Mutational analysis of an antibody Fv designed against an LprI family protein

The target is a lysozyme inhibitor LprI family protein from Aliarcobacter butzleri.

Target sequence: MATSVLEKIIVTKIKKLFLGLLLLSSLSFVYADHVHFYNPSFDCSKVKKDSVEHMICTDNILSKSDEILAENYWSMLYSDIGEGAKLALKISQKKWIIKRNLCSTKDCIYKEYKQRINEICDYPVISGVHPICTYLEDKK

Starting Fv, numbered sequentially along each chain: VH: EVQLQQSGTVLARPGASVKMSCEASGYTSTKQIVHWLKKRPGQGLEWIGTIFRSKQTTSYNQRFKGKAKLTAVTSTSTAYMELSSLTNEDSAVYYCTRDSNDMDEPQLFLYWGQGTTLTVSS VL: DIQMTQTTSSLSASLGDRVTISCRASQDIDDELTWYQQKPDGTVKLLIYYSSNLYSGVPSRFSGSGSGTDYSLTISNLEQEDVANYFCQQIYLLPLTFGGGTKLEIK

In silico complex, binder last:
């Protein structure tokens, strides 16, 4: 009978350990699914370690911000918004990338993305019909 | 290396509809921009339209509105083009291409599929 | 629509030659012109973007020039692998439009 009691104690401890392992593995799986599912428009394997691009690649909010901006920008380029607007948009986008890359903090980078997304989404167009555009949600 | 694989040769009758596919392999992104082009012998390429795979939004050449319908599956790397009300004028090679995905150097057609030959015969 | 014209539909040249392929737009396209190469097996590569910029990995014997409505692709020191169809594309206005192509052959 002593052996039977010892076996019950061992089984109970094994169940607690197994349940804890299941919970940890489930949490890890959910956490891994949410860590980095946004891809910026540029190739993260080619960025310099101490660059603004690297900070974007390693931050989910910044990567999402770049993804949204890029899709908004490309939607404008493939819409009938007028010749002057299209050329100005391309020029200003190149200048904006330079300005973004002057940031030294993630908060600076985020503010640049939010401002640029607003500029593109509110950009006046000749036809009066603006392409569908996505804004950043409040970060709070 | 990124490769675009298009569906095989299609033989069709006038008045039918066909749907062809373009699947990306290698590096895969849910926000791919896919262009569709038409090539007839003795003519230059014609841009049919562009689909933004992540948003499933489209931009069409006016000459192909009502003829072509571009779609994509958001969870895969596959884009589709459906051609409707086929005529002999739709007999051509159709290409899918992928944009540069670059905000600094946009609108570069970097990756091309092998083409899908469509023959419409009565 | 912007018409893109390549008046030479085929071109024959010898190995080592220098050839120039022309592309004309029906209006000013502000250097927004791309050159492509389509090999006989059907594969297409981008060569030159924004009129004169050499794409990464393209041999330096390829160059682009021009502005406004008149653009050119130059191939120096022709090699057998340069047998292809060469066509231009404007990206200035929708619809995007292409030249008819120039087929290059080696004698």
């Amino acid at each position: 009978m002593a052996t039977s009691v010892l076996e019950k104690i061992i089984v109970t401890k094994i169940k607690k350990l197994f349940l804890g392992l299941l919970l940890l593995s489930s949490l890890s799986f959910v956490y891994a699914d949410h860590v980095h599912f946004y891809n910026p428009s540029f190739d993260c394997s080619k960025v310099k370690k101490d660059s603004v691009e690297h900070m974007i690649c390693t931050d989910n909010i910044l990567s999402k911000s770049d993804e949204i901006l890029a899709e908004n920008y490309w939607s404008m380029l493939y819409s009938d918004i007028g010749e002057g607007a299209k050329l100005a948009l391309k020029i200003s986008q190149k200048k904006w990338i330079i300005k973004r890359n002057l940031c030294s903090t993630k908060d600076c980078i985020y503010k640049e993305y939010k401002q640029r997304i607003n500029e593109i989404c509110d950009y006046p167009v000749i036809s009066g019909v603006h392409p569908i555009c996505t804004y950043l949600e409040d970060k709070k | 290396e990124v490769q675009l694989q298009q569906s095989g040769t299609v033989l069709a009758r006038p008045g039918a509809s066909v749907k062809m596919s373009c699947e990306a392999s290698g590096y895969t992104s849910t926000k791919q921009i896919v262009h569709w082009l038409k090539k007839r012998p003795g003519q230059g390429l014609e841009w049919i339209g562009t689909i933004f795979r992540s948003k499933q939004t489209t931009s069409y050449n006016q000459r192909f509105k009502g003829k072509a319908k571009l779609t994509a599956v958001t969870s895969t790397s596959t884009a589709y083009m459906e051609l409707s009300s086929l005529t002999n004028e739709d007999s051509a090679v159709y290409y899918c291409t992928r944009d540069s995905n670059d905000m600094d150097e946009p609108q570069l057609f970097l990756y091309w599929g092998q083409g899908t030959t469509l023959t419409v015969s009565s | 629509d912007i018409q893109m014209t390549q008046t030479t539909s085929s071109l024959s040249a010898s190995l080592g030659d220098r050839v120039t392929i022309s592309c004309r737009a029906s209006q000013d396209i502000d250097d927004e012109l791309t050159w492509y190469q389509q090999k006989p097996d059907g594969t297409v590569k981008l060569l030159i973007y924004y009129s004169s910029n050499l794409y990464s990995g393209v041999p330096s014997r390829f160059s682009g020039s021009g502005s406004g409505t008149d653009y050119s692709l130059t191939i120096s020191n022709l090699e057998q692998e340069d047998v292809a169809n060469y066509f231009c594309q404007q990206i200035y206005l929708l619809p995007l439009t292409f030249g008819g192509g120039t087929k290059l052959e080696i004698k």

All structures and outcomes described here are computational predictions, and none has been measured experimentally.

In trial 1, VH K31Q in CDR-H1 is predicted to be tolerated, with little change in binding. VH K31 lies against target E67. The glutamine keeps that contact and adds a hydrogen bond to the E67 backbone, while VH D104 gains a salt bridge to target K94. A positive charge thus seems dispensable at this position. With no clear gain, the starting design remains the current lead.

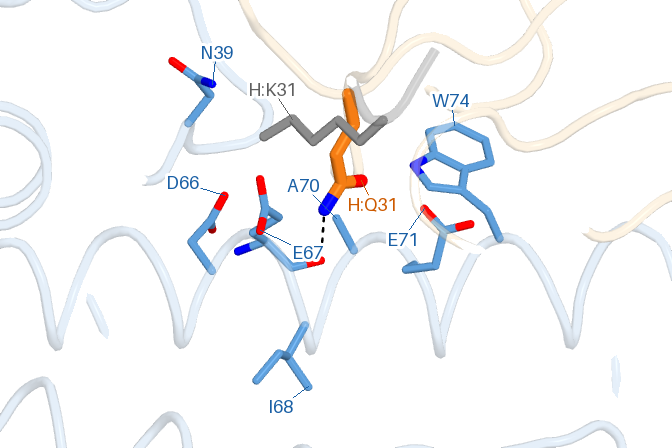
VH K31Q near target E67, A70 and E71, with the old side chain in gray, the new one in orange and target residues in blue. Dashes in these pictures mark polar contacts in a single prediction; the text follows the consensus of the predictions, so the two can differ.

Trial 2 combines VH F52N in CDR-H2 with VL L93H in CDR-L3, and the pair is predicted to leave binding about the same. The phenylalanine covers target W74, S75 and Y78, whereas the smaller, polar asparagine only grazes target E71. VH M103 also loses contact with target W74. At VL 93, histidine meets target E83 as leucine does. The contacts do not explain why the lost packing costs so little, and neither mutation is kept.

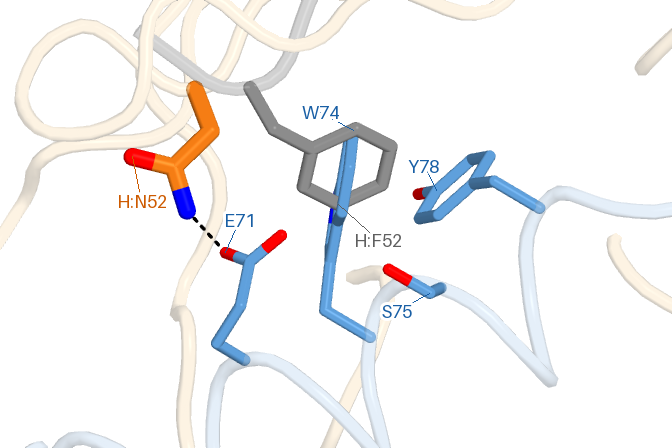
VH F52N beside target E71, W74, S75 and Y78.

Trial 3 introduces VH D102P and VH P106Y in CDR-H3, which together are predicted to impair binding. The new proline at 102 sits closer against target W74 than the aspartate does, but the tyrosine at 106 makes no stable contact, giving up target Y73 and L77. VH M103 separates from target Y73 and W74, and VH Q107 loses its hydrogen bond to target K90. Because proline restricts the backbone, relocating it may reshape the loop, although either mutation could be responsible. Both are discarded.

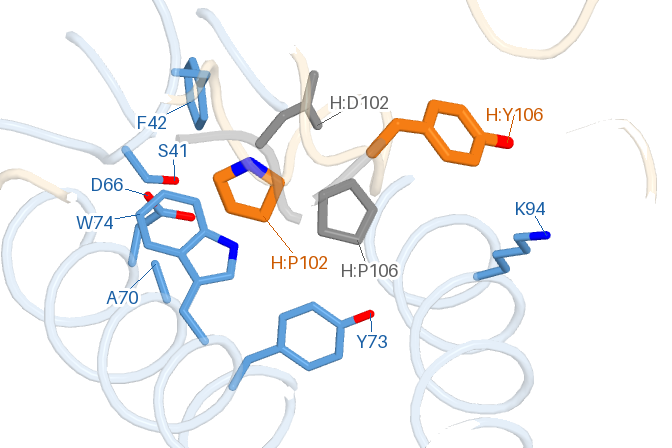
VH D102P and VH P106Y with target Y73, W74, K94 and nearby residues.

In trial 4, VH Q107G in CDR-H3 is predicted to diminish binding. The glutamine rests against target L77 and Y78 and hydrogen-bonds to target K90, while glycine retains only a faint contact with Y78. The cost probably comes from removing a side chain that supplies both packing and a polar partner for the lysine. The current lead is unchanged.

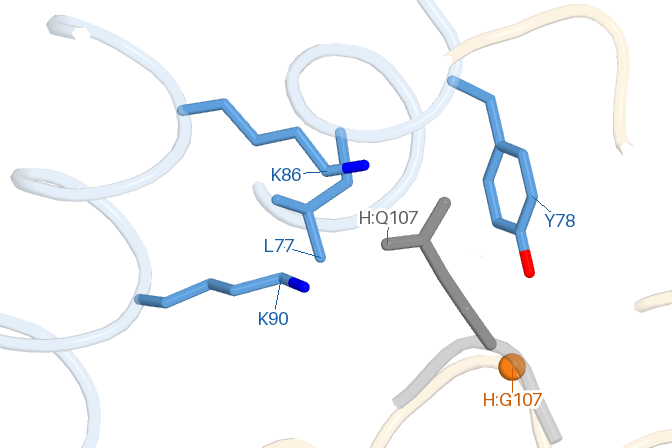
VH Q107G with target L77, Y78, K86 and K90.

Trial 5 tests VH D104A, also in CDR-H3, and the variant is predicted to bind better. The aspartate lies against hydrophobic target I97, a poor neighbor for a carboxylate, whereas alanine only brushes I97 and target K94. Elsewhere, VH I33 gains contact with target Y78, and VH T58 forms a backbone-to-backbone hydrogen bond with it. VH F52 trades target Y78 for E71, VH S59 loses its bond to the Y78 backbone, and VL E32 no longer packs against target K90. The benefit may come from removing an awkwardly placed charge, from this rearrangement, or from both. The variant becomes the current lead.

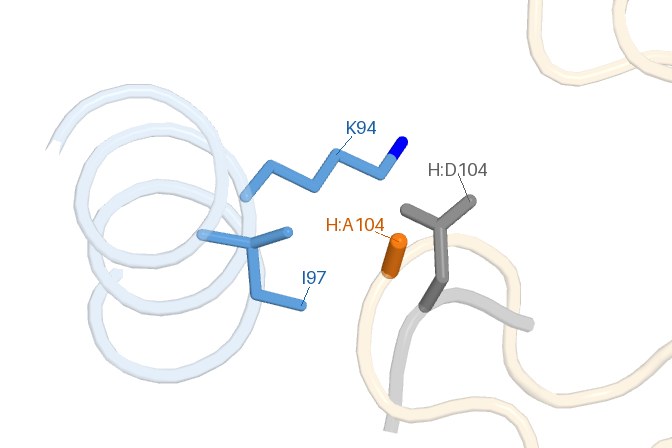
VH D104A next to target K94 and I97.

Trial 6 makes the CDR-H3 mutation VH D102G, which is predicted to be damaging. The aspartate only skims target W74, and glycine has similarly marginal contact with W74 and target S41, but the Fv shifts on the target. VH F52 returns from target E71 to Y78, and VH I33 and VH T58 lose their new contacts with Y78. Gains between VH N101 and target S41 and between VL L93 and target E83 do not compensate. Position 102 may matter through loop shape, which glycine would loosen. The mutation is dropped.

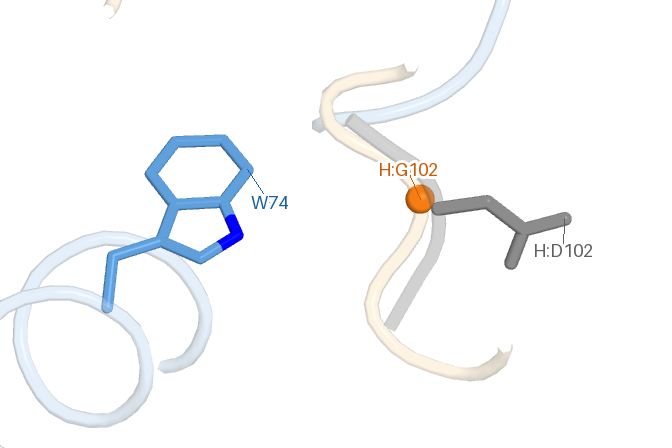
VH D102G near target W74.

In trial 7, VL L94V in CDR-L3 is predicted to boost binding. In the current lead, the leucine touches target E83 and K86, while the shorter valine touches only E83. A compact, beta-branched side chain may fit more easily beside these charged residues, but the contacts alone do not account for the gain. The mutation joins VH D104A in the current lead.

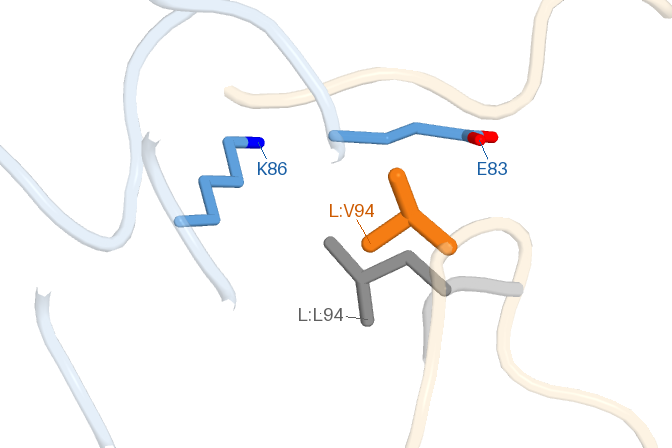
VL L94V with target E83 and K86.

Trial 8 pairs VH D102S in CDR-H3 with VL P95S in CDR-L3, a combination predicted to be advantageous. Serine at VH 102 remains, like aspartate, at the fringe of target W74. VL P95 hardly reaches target E83, but the serine replacing it hydrogen-bonds to E83 through its own backbone, plausibly using the amide hydrogen that proline lacks. VL L93 gains contact with E83, and VL V94 settles against target L77 and Y78, as VH P106 leaves L77 and VH Q107 leaves Y78. The clearest changes surround CDR-L3, but neither mutation is tested alone, so credit cannot be divided. Both enter the current lead.

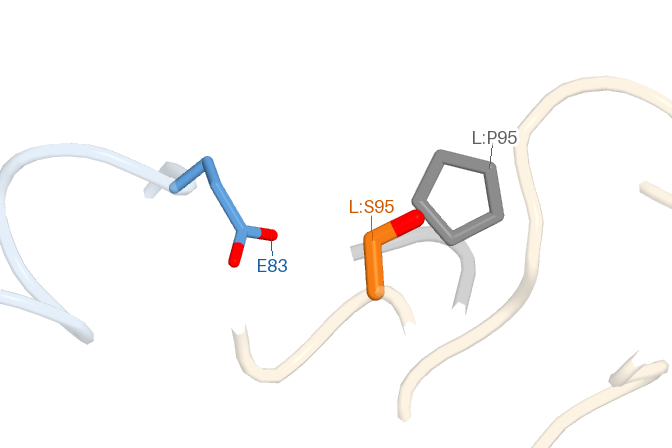
VL P95S beside target E83.

In trial 9, VH T50Y in CDR-H2 is predicted to impair binding severely. Both threonine and tyrosine lie against target Y78, and the tyrosine adds a hydrogen bond to its backbone. However, VH T57 and VH T58 lose their hydrogen bonds to that backbone, and VH T57 parts from target S75. The bulky ring probably displaces this stretch of CDR-H2, costing more than its own bond provides. Threonine is retained.

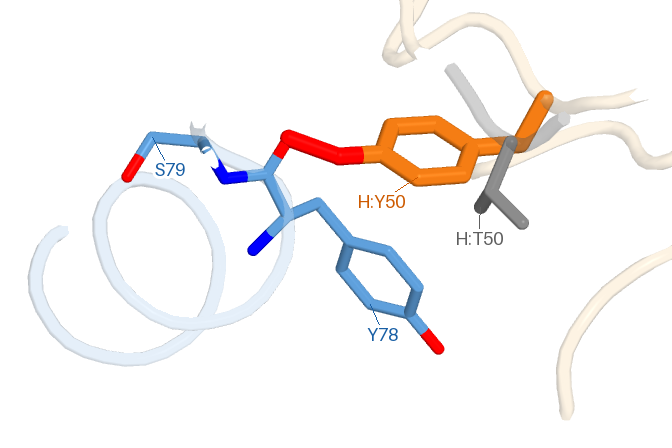
VH T50Y with target Y78 and S79.

Trial 10 introduces VH F52K in CDR-H2, and this variant is predicted to bind far worse. In the current lead, the phenylalanine spans target E71, W74 and S75. Lysine still contacts E71 and W74 and forms a salt bridge with E71. Yet both it and VH T57 lack contact with S75, and the bonds from VH T57 and VH T58 to the target Y78 backbone disappear. The salt bridge appears to be poor compensation for disturbing the loop, and the current lead stands.

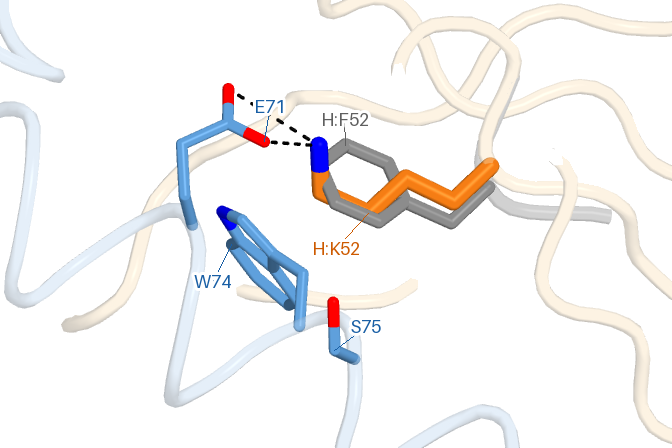
VH F52K with target E71, W74 and S75.

In trial 11, VH F52I is predicted to diminish binding. Isoleucine keeps contact with target W74 but exchanges target E71 and S75 for Y78. VH T57 and VH T58 again lose their bonds to the Y78 backbone, and VH M103 comes away from W74. Hydrophobicity alone seems insufficient here, and the mutation is not adopted.

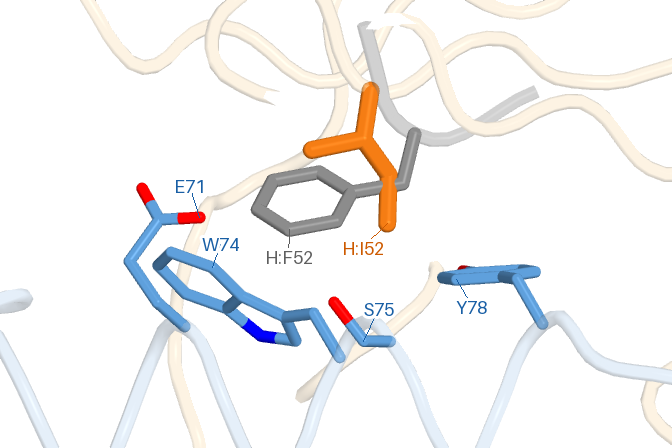
VH F52I among target E71, W74, S75 and Y78.

Trial 12 examines VH N101G in CDR-H3, which is predicted to be tolerated, with no clear effect on binding. The asparagine rests on target W74, whereas glycine makes only glancing contact with W74 and target S41. VL Y50 gains a hydrogen bond to target K94. Either the asparagine contributes little or the new bond offsets its loss. The current lead keeps asparagine.

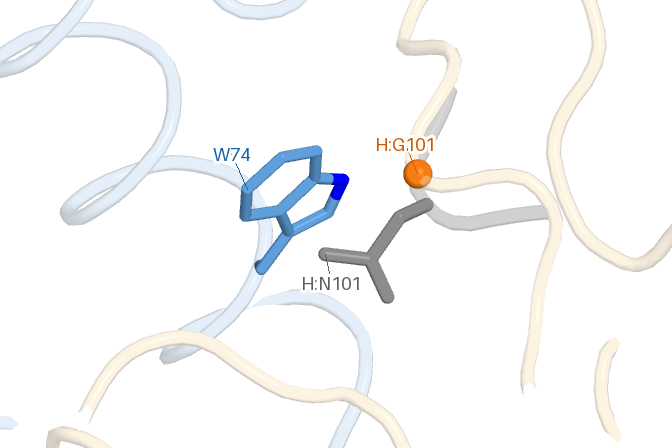
VH N101G near target W74.

In trial 13, VH K55R in CDR-H2 is predicted to bind about as well as the current lead. The lysine contacts target S75. Arginine keeps this contact, reaches target E71 to form a salt bridge, and hydrogen-bonds to target N72, S75 and the backbone of I132. Meanwhile, VL V94 loses a backbone hydrogen bond to target E83. That loss, or the cost of stripping water from polar groups, may cancel the richer network. The mutation is not carried forward.

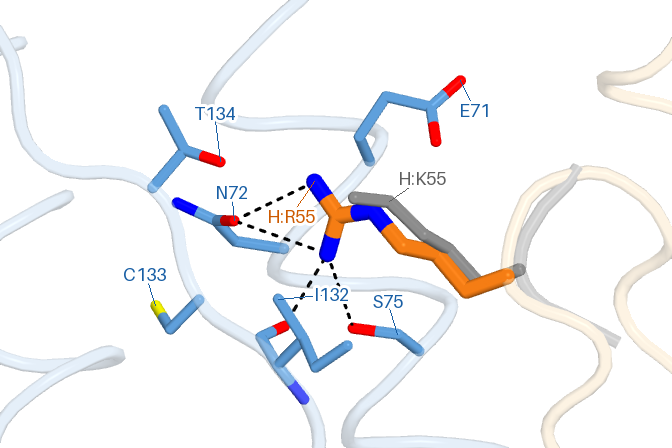
VH K55R with target E71, N72, S75, I132 and T134.

Trial 14 tests VH F52L, which is predicted to be damaging. Leucine preserves the contacts with target W74 and S75 but not E71. VH K55 and VH S59 gain hydrogen bonds to the backbones of target I132 and S79, respectively, and VH P106 regains target L77. Once more, however, VH T57 and VH T58 release the target Y78 backbone. Phenylalanine may hold CDR-H2 in position for these bonds. That would also fit the tolerance of asparagine in trial 2, which accompanies VL L93H and starts from a design that has neither bond. Phenylalanine stays.

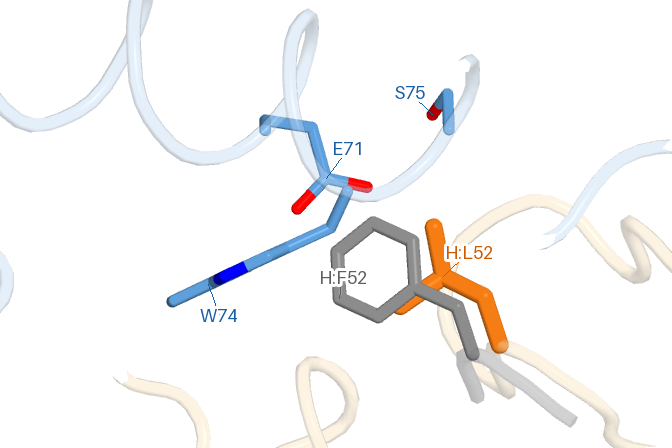
VH F52L with target E71, W74 and S75.

The best design overall is that of trial 8. It carries VH D102S, VH D104A, VL L94V and VL P95S, has a confidently modelled interface, and is predicted to bind far better than the starting Fv.

Final sequences: VH: EVQLQQSGTVLARPGASVKMSCEASGYTSTKQIVHWLKKRPGQGLEWIGTIFRSKQTTSYNQRFKGKAKLTAVTSTSTAYMELSSLTNEDSAVYYCTRDSNSMAEPQLFLYWGQGTTLTVSS VL: DIQMTQTTSSLSASLGDRVTISCRASQDIDDELTWYQQKPDGTVKLLIYYSSNLYSGVPSRFSGSGSGTDYSLTISNLEQEDVANYFCQQIYLVSLTFGGGTKLEIK

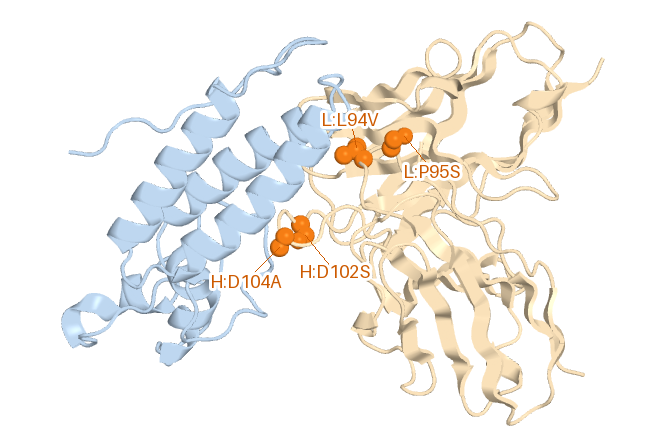
The final complex, with the target in pale blue, the Fv in pale orange and side chains that differ from the start as orange spheres.

The predictions favor a binder organized around target W74 and Y78. VH I33, H35 and T50 surround Y78, VH D99 hydrogen-bonds to it, and VH T57 and T58 hold its backbone. Phenylalanine is preferred at VH 52, across target E71, W74 and S75, while the long nonpolar chain of VH M103 lies among target L69, A70, Y73, W74 and Q93. Target K90 is served by polar and acidic partners, VH Q107 and VL E32. Alanine is favored over aspartate at VH 104 near target I97, and compact valine over leucine at VL 94. Serine at VL 95, whose backbone bonds to target E83, is favored in combination with serine at VH 102.

The predictions disfavor a bulky ring at VH 50, lysine or branched aliphatic residues at VH 52, glycine at VH 102 or 107, and the paired mutations VH D102P and P106Y. Added hydrogen bonds at VH 31 and 55 bring no clear benefit, and new polar contacts do not make up for losing the hold of CDR-H2 on the target Y78 backbone.